The target is ribonuclease P protein component 2 from Candidatus Woesearchaeota archaeon.

Target sequence: MAKTKPLLPSLRENKRYLVFKVISKGKLTDFSKIAKAIELAANKLLGFLGVAKAGIVPLRDKWNQRTQTGIIRVNTKYVDHLKSSLSLINKIGRKSVVIRSLGVSGILKKTERFGAERSYKVVYKK

Starting nanobody, numbered sequentially along the chain: QVQLVESGGGLVQAGDSLRVSCAGSGFPFSINDMGWFRQAPGKEREFVASISKDGSTYYADSVRGRFTISRDNAESMMYLQMNSLKPEDTAVYYCAARGLFFRDPTSEESYVYWGQGTQVTVSS

The two are predicted to dock like this:
């Protein structure tokens, strides 16, 4: 953390990347259902205007069906609201679920340290 | 509580016109993109038309030139004017609000809130 001035663009930006895991008996295969559940939960907590301000963008290309993990981009001021919204989700489709936050980063690449898989599968190993 | 309520369906003859309406409540209507879908008996629900919050419109090829979507944000209403109706337009018509996380206005998966539908029947 030697670069405190000026801040990197990602540290000055109003975005964060939250890594989440879906815990359920079976695997969820339909990312659109996951994204809908997140939006519905966020609406319950924040209302429509709050959700619009939160800048929540679930990243479809970062959904890993094998590990049941995904990444959500969110405005920095709304990270805790997003976490709270995820905690409201107890069912997706017919499946009972728990959604756990694994970590938050200002830089998308650093989310790999929380178990998020890169979108380019050919290079990963183990 | 978000509610979308369709009205204006009915039985008409082929060639007739009909306007269906959707009343929105429980949300700030003007910030959502909106759409109409329909489902004929024994078929999957299909896209009909959508209108963005800025007024941009999209139409399914089967209805282009015959149907006109519009909205009145001050009254929280969306409309579908259906002209030159054909028997194949017979379906339950659904009003829907597109989610903020979704960008494809023509995909059913983009729509988070749904009305209960209004029946349109076009006899030959």
């Amino acid at each position: 953390m030697a670069k405190t001035k000026p801040l990197l663009p990602s540290l000055r930006e109003n975005k964060r990347y939250l890594v989440f895991k879906v815990i359920s008996k079976g695997k969820l295969t339909d990312f659109s259902k996951i994204a809908k559940a997140i939006e519905l939960a966020a609406n319950k907590l924040l209302g429509f205007l709050g959700v619009a301000k939160a800048g929540i963008v679930p990243l479809r290309d970062k959904w890993n069906q094998r590990t049941q993990t995904g990444i959500i981009r969110v405005n920095t001021k709304y990270v805790d609201h997003l976490k709270s919204s995820l905690s409201l989700i107890n069912k997706i489709g017919r499946k009972s679920v728990v959604i756990r936050s694994l970590g938050v980063s200002g830089i998308l690449k650093k989310t790999e340290r929380f178990g998020a898989e890169r979108s380019y599968k050919v290079v990963y190993k183990k | 509580q978000v509610q979308l309520v369709e009205s204006g369906g009915g039985l008409v003859q082929a060639g007739d016109s009909l306007r269906v309406s959707c009343a929105g409540s429980g949300f700030p209507f003007s910030i959502n993109d909106m759409g109409w879908f329909r489902q004929a008996p024994g078929k999957e629900r299909e896209f009909v038309a959508s209108i963005s919050k800025d007024g941009s419109t999209y139409y399914a090829d089967s209805v282009r030139g015959r149907f006109t979507i519009s909205r009145d944000n001050a009254e929280s209403m969306m409309y579908l004017q259906m002209n030159s109706l054909k028997p194949e337009d017979t379906a339950v018509y659904y009003c829907a609000a597109r989610g903020l996380f979704f960008r494809d206005p023509t995909s059913e998966e983009s729509y988070v809130y749904w009305g209960q539908g209004t029946q349109v029947t076009v006899s030959s």

All structures and effects described here come from computed predictions of the interface, not from measurements.

## Mutant 1

The Thr106Val + Glu109Ser + Val112Ala variant is predicted to associate far less readily than the current lead, which remains the starting design. All three substitutions sit in the binder's CDR3 loop. Thr106 has no consistent contact, Glu109 rests on target Ser32 near the similarly charged Asp30, and Val112 lies against target Leu40.

The mutant cannot be placed reliably on the target. Shrinking the valine plausibly costs hydrophobic contact, but this result alone cannot separate the three effects.

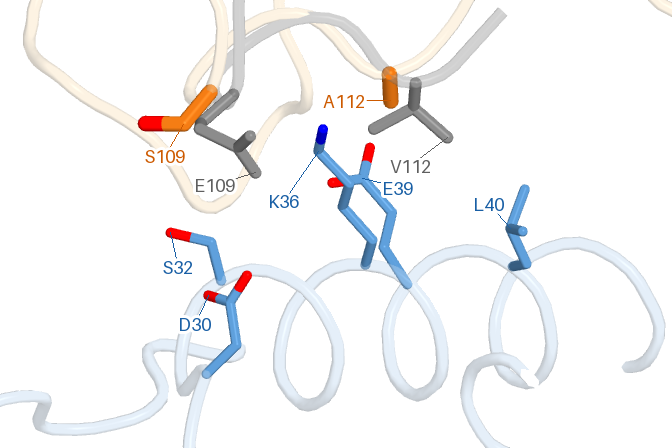
Glu109Ser and Val112Ala near target Asp30, Ser32 and Leu40, with old side chains in gray, new ones in orange and target residues in blue. The close-ups each come from a single predicted structure, whose polar contacts are dashed; some don't hold up in repeat predictions, and the text doesn't count them.

## Mutant 2

Phe102Gly weakens predicted binding to the target. In the current lead, this CDR3 ring lies across Ser32, Ala35 and Lys36 on a target helix. With glycine, no dependable binding geometry emerges, probably because the packing surface is gone and the loop is more flexible.

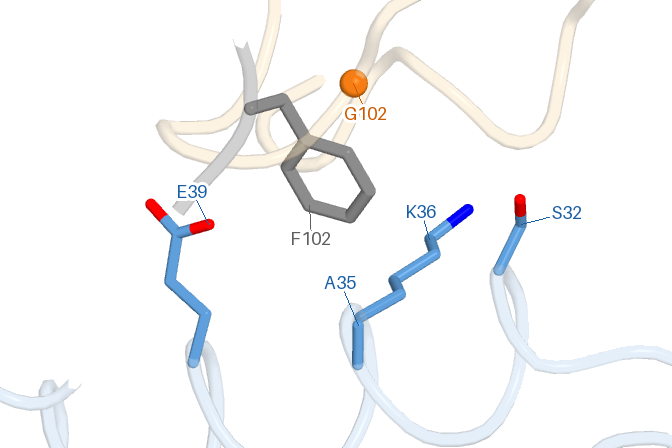
Phe102Gly beside target Ser32, Ala35 and Lys36.

## Mutant 3

Carrying Gly99Ser + Phe101Glu + Val112Glu, the binder forms a modelled interaction far weaker than that of the current lead. Within CDR3, Gly99 only grazes target Glu39, and Val112 covers target Leu40. Phe101 nestles among target Ile38, Glu39, Val51, Ile56 and Pro58, with a backbone hydrogen bond to Glu39.

The new contacts are uncertain. Burying carboxylates on largely nonpolar surfaces is usually costly, though the serine may contribute too.

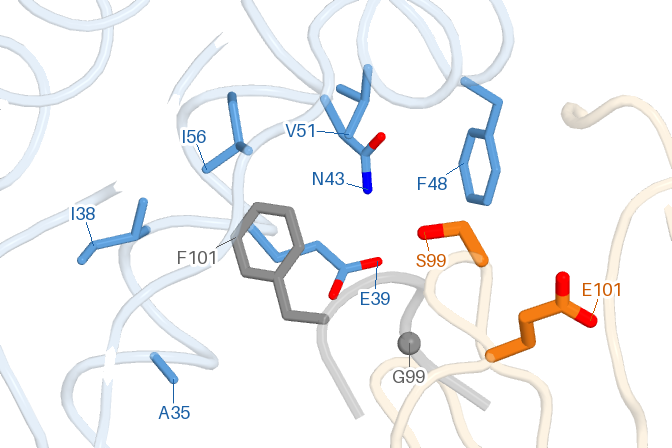
Phe101Glu and Gly99Ser, overlaid on the earlier design's pose, near target Ile38, Glu39, Val51 and Ile56.

## Mutant 4

The binder with Val112Ala alone is a far weaker predicted hit than the current lead. Alanine lacks the branched methyl groups with which valine reaches target Leu40, and the complex becomes poorly defined. This small hydrophobic contact seems important, and losing it could be enough to explain mutant 1.

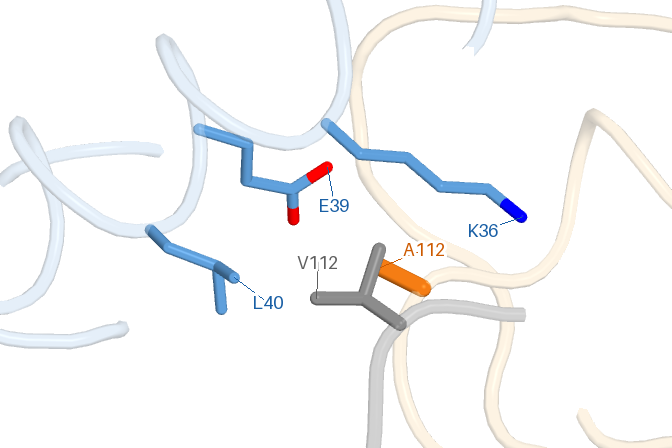
Val112Ala beside target Lys36, Glu39 and Leu40.

## Mutant 5

The Phe102Glu variant is expected to associate much less readily than the current lead. You might imagine glutamate pairing with target Lys36, but no trustworthy arrangement supports that. Target Ala35 and the hydrocarbon stem of Lys36 apparently suit a ring better than a charge.

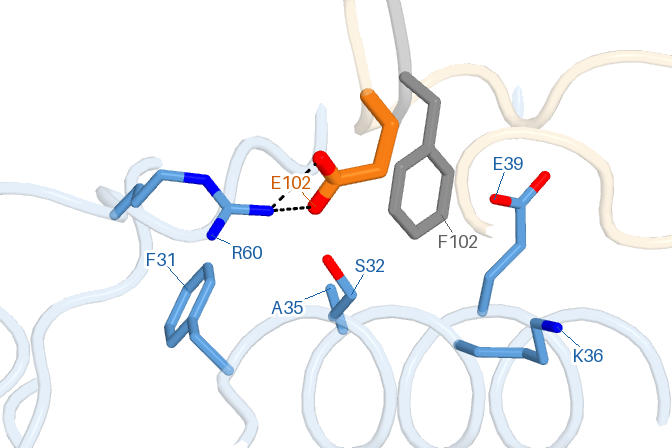
Phe102Glu near target Ser32, Ala35, Lys36 and Arg60.

## Mutant 6

Gly99Lys + Phe101Leu + Tyr113Leu greatly weakens computed binding. Tyr113, at the end of CDR3, normally lies against target Leu40 and Phe48 and hydrogen-bonds to Asn43. A leucine side chain cannot form that bond. The binder also loses the Phe101 ring and gains a long side chain near target Glu39. Its placement is unresolved, and no single substitution can take the blame.

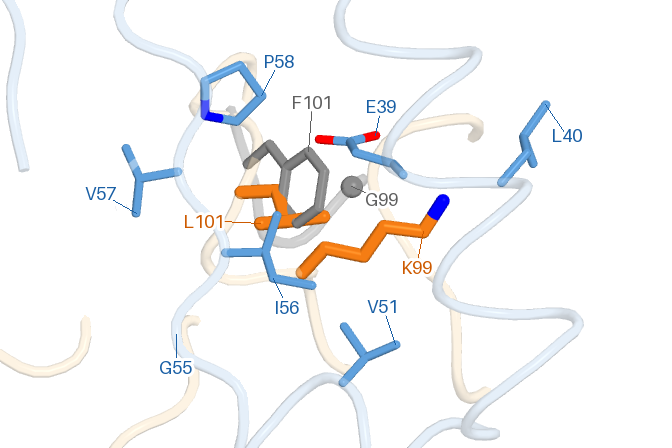
Phe101Leu and Gly99Lys near target Glu39, Val51, Ile56 and Pro58.

## Mutant 7

With Arg98Leu, the binder's predicted interaction is weaker than that of the current lead. This CDR3 arginine has no persistent target contact, and the mutant has no reliable pose, so contacts do not explain the loss. An effect on loop shape is possible.

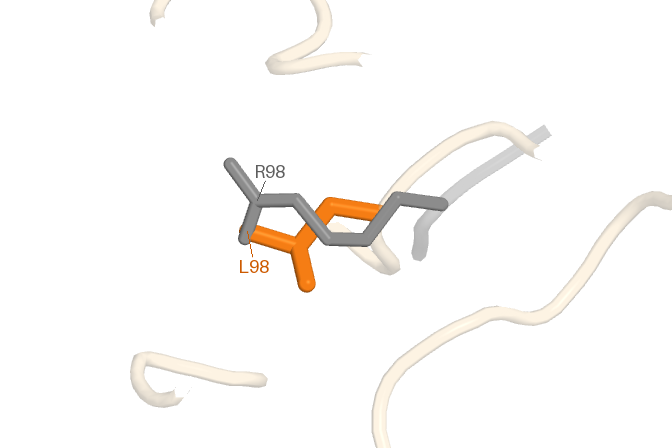
Arg98Leu, with no target residue close enough to be drawn.

## Mutant 8

Asn32Phe + Gly99Arg + Phe102Glu gives a much weaker predicted hit than the current lead. Binder Asn32, in CDR1, only brushes target Phe48, as Gly99 does target Glu39. Both become bulky, and the binder finds no convincing fit. Phe102Glu is already very damaging alone, so we learn little about the other two.

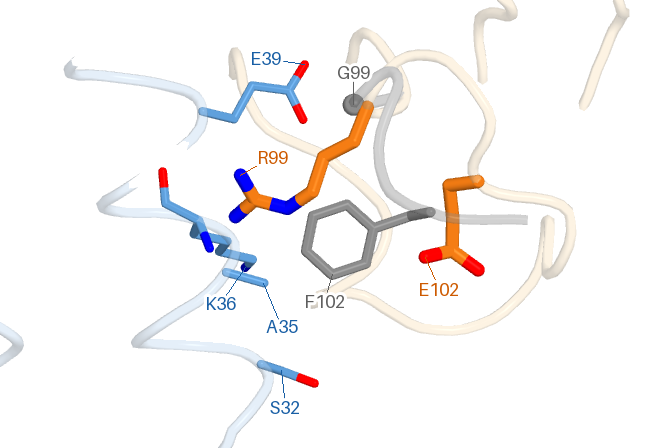
Gly99Arg and Phe102Glu, overlaid on the earlier design's pose, near target Ser32, Ala35, Lys36 and Glu39.

## Mutant 9

The Tyr111Glu variant is modelled as associating far less readily than the current lead. Tyr111 in CDR3 makes a backbone hydrogen bond to target Lys36. Glutamate could keep that bond in principle, yet the binding geometry becomes uncertain. Perhaps the ring holds the loop in position, or the added charge is poorly tolerated.

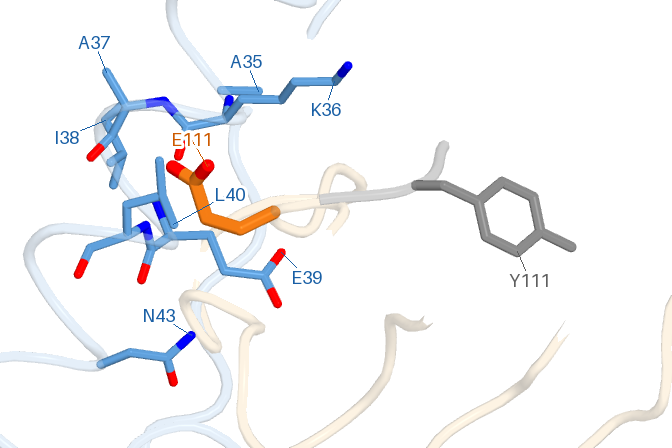
Tyr111Glu, overlaid on the earlier design's pose, near target Lys36, Glu39 and Leu40.

## Mutant 10

Gly99Ser by itself sharply weakens predicted binding. Glycine's marginal contact with target Glu39 hardly accounts for this, and the serine's contacts cannot be assigned. CDR3 may need a backbone conformation or tight spacing that only glycine allows. That would also fit the lysine and arginine variants, although both carry other substitutions.

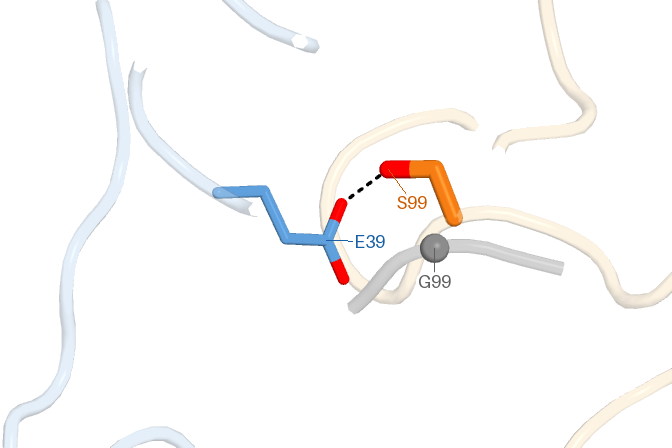
Gly99Ser beside target Glu39.

## Mutant 11

Carrying only Phe101Leu, the binder forms a weaker computed interaction than the current lead does. Leucine keeps the position hydrophobic, but the complex is no longer well defined. The target patch around Ile38, Val51, Ile56 and Pro58 seems to want the reach and flat shape of phenylalanine.

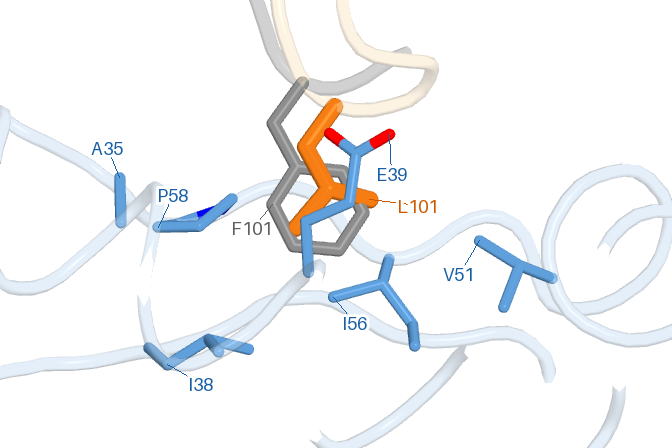
Phe101Leu among target Ile38, Val51, Ile56 and Pro58.

## Mutant 12

The binder with Tyr113Trp is a stronger predicted hit than the current lead. Tryptophan keeps the contacts with target Leu40 and Phe48, gives up the hydrogen bond to Asn43 and adds packing against Glu39. The larger ring's coverage probably outweighs the lost bond, since exposed hydrogen bonds compete with water and often contribute little. This mutant becomes the current lead.

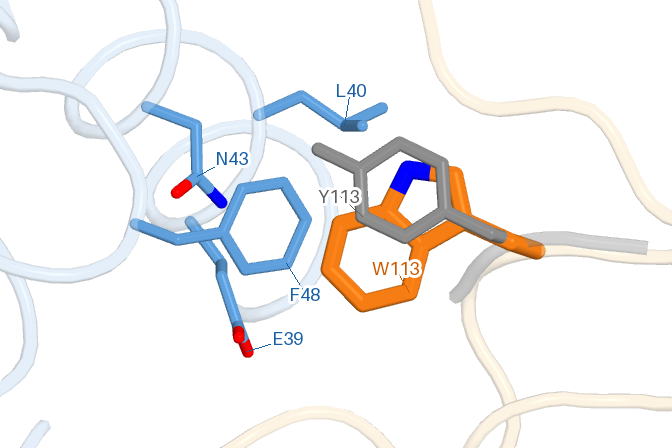
Tyr113Trp beside target Glu39, Leu40, Asn43 and Phe48.

## Mutant 13

The Gly99Asn + Leu100Arg + Phe102Leu variant is predicted to associate far less readily than the current lead. Before the change, Leu100 in CDR3 touches target Ala52 and makes a backbone hydrogen bond to Glu39. The mutant puts a charge there, replaces the sensitive glycine and removes the ring at 102. Any of these could explain why it has no clear placement.

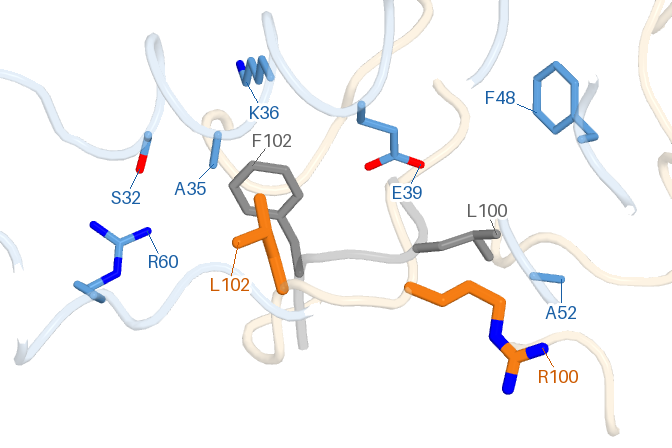
Phe102Leu and Leu100Arg, overlaid on the earlier design's pose, near target Ala35, Lys36, Glu39 and Ala52.

## Mutant 14

Pro28Arg + Phe101Ala + Tyr111Met greatly weakens modelled binding. Pro28 in CDR1 normally sits against target Phe48, while Tyr111 supplies the backbone bond to target Lys36. The new interface is unresolved. Since even leucine falls short at binder position 101, alanine is a reasonable suspect, but its effect is not isolated.

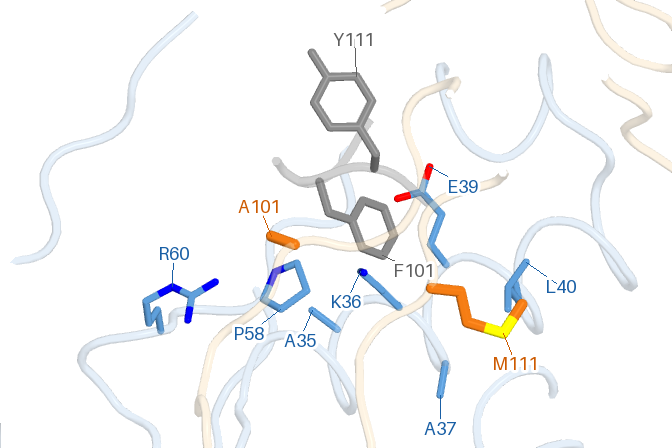
Phe101Ala and Tyr111Met, overlaid on the earlier design's pose, near target Lys36, Glu39 and Pro58.

## Mutant 15

Carrying Asn32Ala + Arg103Asp + Glu109Ser, the binder forms a predicted interaction far stronger than that of the current lead. Binder position 32 skims target Phe48 before and after, and position 103 in CDR3 has no consistent contact either way. In the current lead, Glu109 touches and hydrogen-bonds to target Ser32 and has a backbone bond to Lys36, but sits near the negative Asp30. Ser109 only grazes target Ser32 and Lys36.

Elsewhere, binder Leu100 gains packing with target Phe48, Phe101 with target Ala35, and Trp113 with target Asn43. Relieving charge repulsion may let CDR3 settle closer. However, Glu109Ser is never tested alone and also appears in mutant 1, so the credit belongs to the set. All three substitutions carry forward into the new lead.

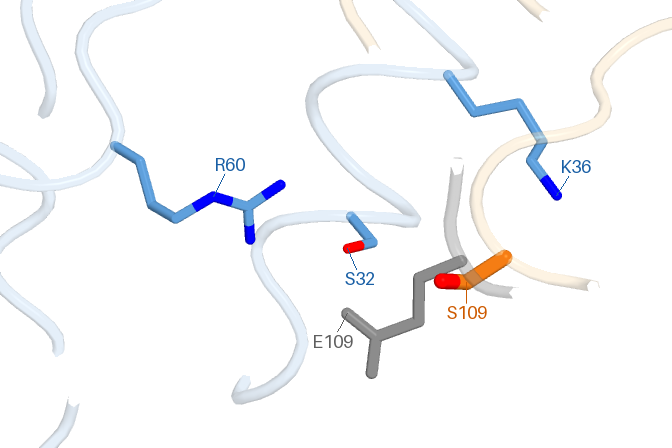
Glu109Ser near target Ser32, Lys36 and Arg60.

## Mutant 16

The binder with Phe102Leu is a far weaker predicted hit than the current lead. Leucine still touches target Ser32 but loses Ala35 and Lys36. Together with the glycine and glutamate results, this suggests that spanning this stretch of helix takes a broad ring, so Phe102 stays.

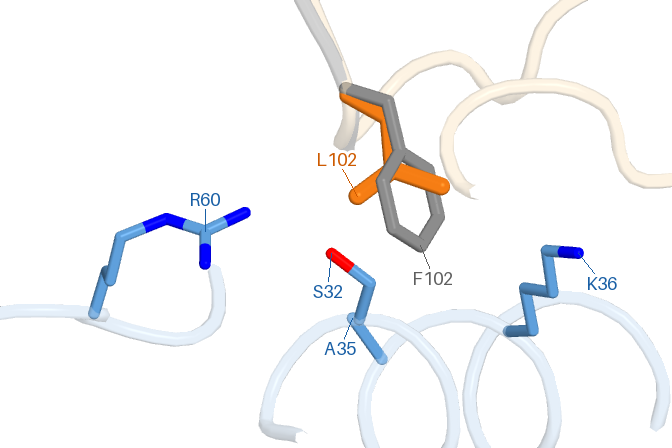
Phe102Leu near target Ser32, Ala35 and Lys36, with the old binder overlaid on the new pose.

## What the predictions favor

The best design overall is mutant 15, which carries Asn32Ala + Arg103Asp + Glu109Ser + Tyr113Trp and is predicted to bind far better than the starting nanobody.

Final sequence: QVQLVESGGGLVQAGDSLRVSCAGSGFPFSIADMGWFRQAPGKEREFVASISKDGSTYYADSVRGRFTISRDNAESMMYLQMNSLKPEDTAVYYCAARGLFFDDPTSESSYVWWGQGTQVTVSS

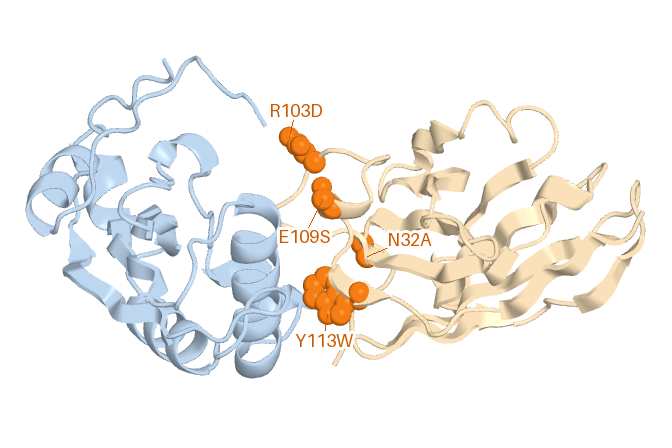
The whole final complex, with the target in pale blue, the binder in pale orange and side chains that differ from the start as orange spheres.

The predictions favor a largely hydrophobic interface carried by CDR3. They prefer phenylalanine at binder position 101 for the target's Ile38, Val51, Ile56 and Pro58 patch, and another at 102 across target Ser32, Ala35 and Lys36. Target Leu40 is best served by a branched Val112 and a large aromatic Trp113. Binder Phe27, Pro28 and Ile31 in CDR1 join Leu100 and Trp113 around target Phe48. Backbone hydrogen bonds link binder Leu100 and Phe101 to target Glu39, and Tyr111 to target Lys36.

Around that core, the predictions favor keeping the binder's Arg98, Gly99 and Tyr111, which matter more than their contacts suggest, and adopting Ala32, Asp103 and Ser109 together. They argue against trading the interface rings for smaller or charged side chains, trimming Val112 and, more tentatively, placing an acidic side chain next to target Asp30.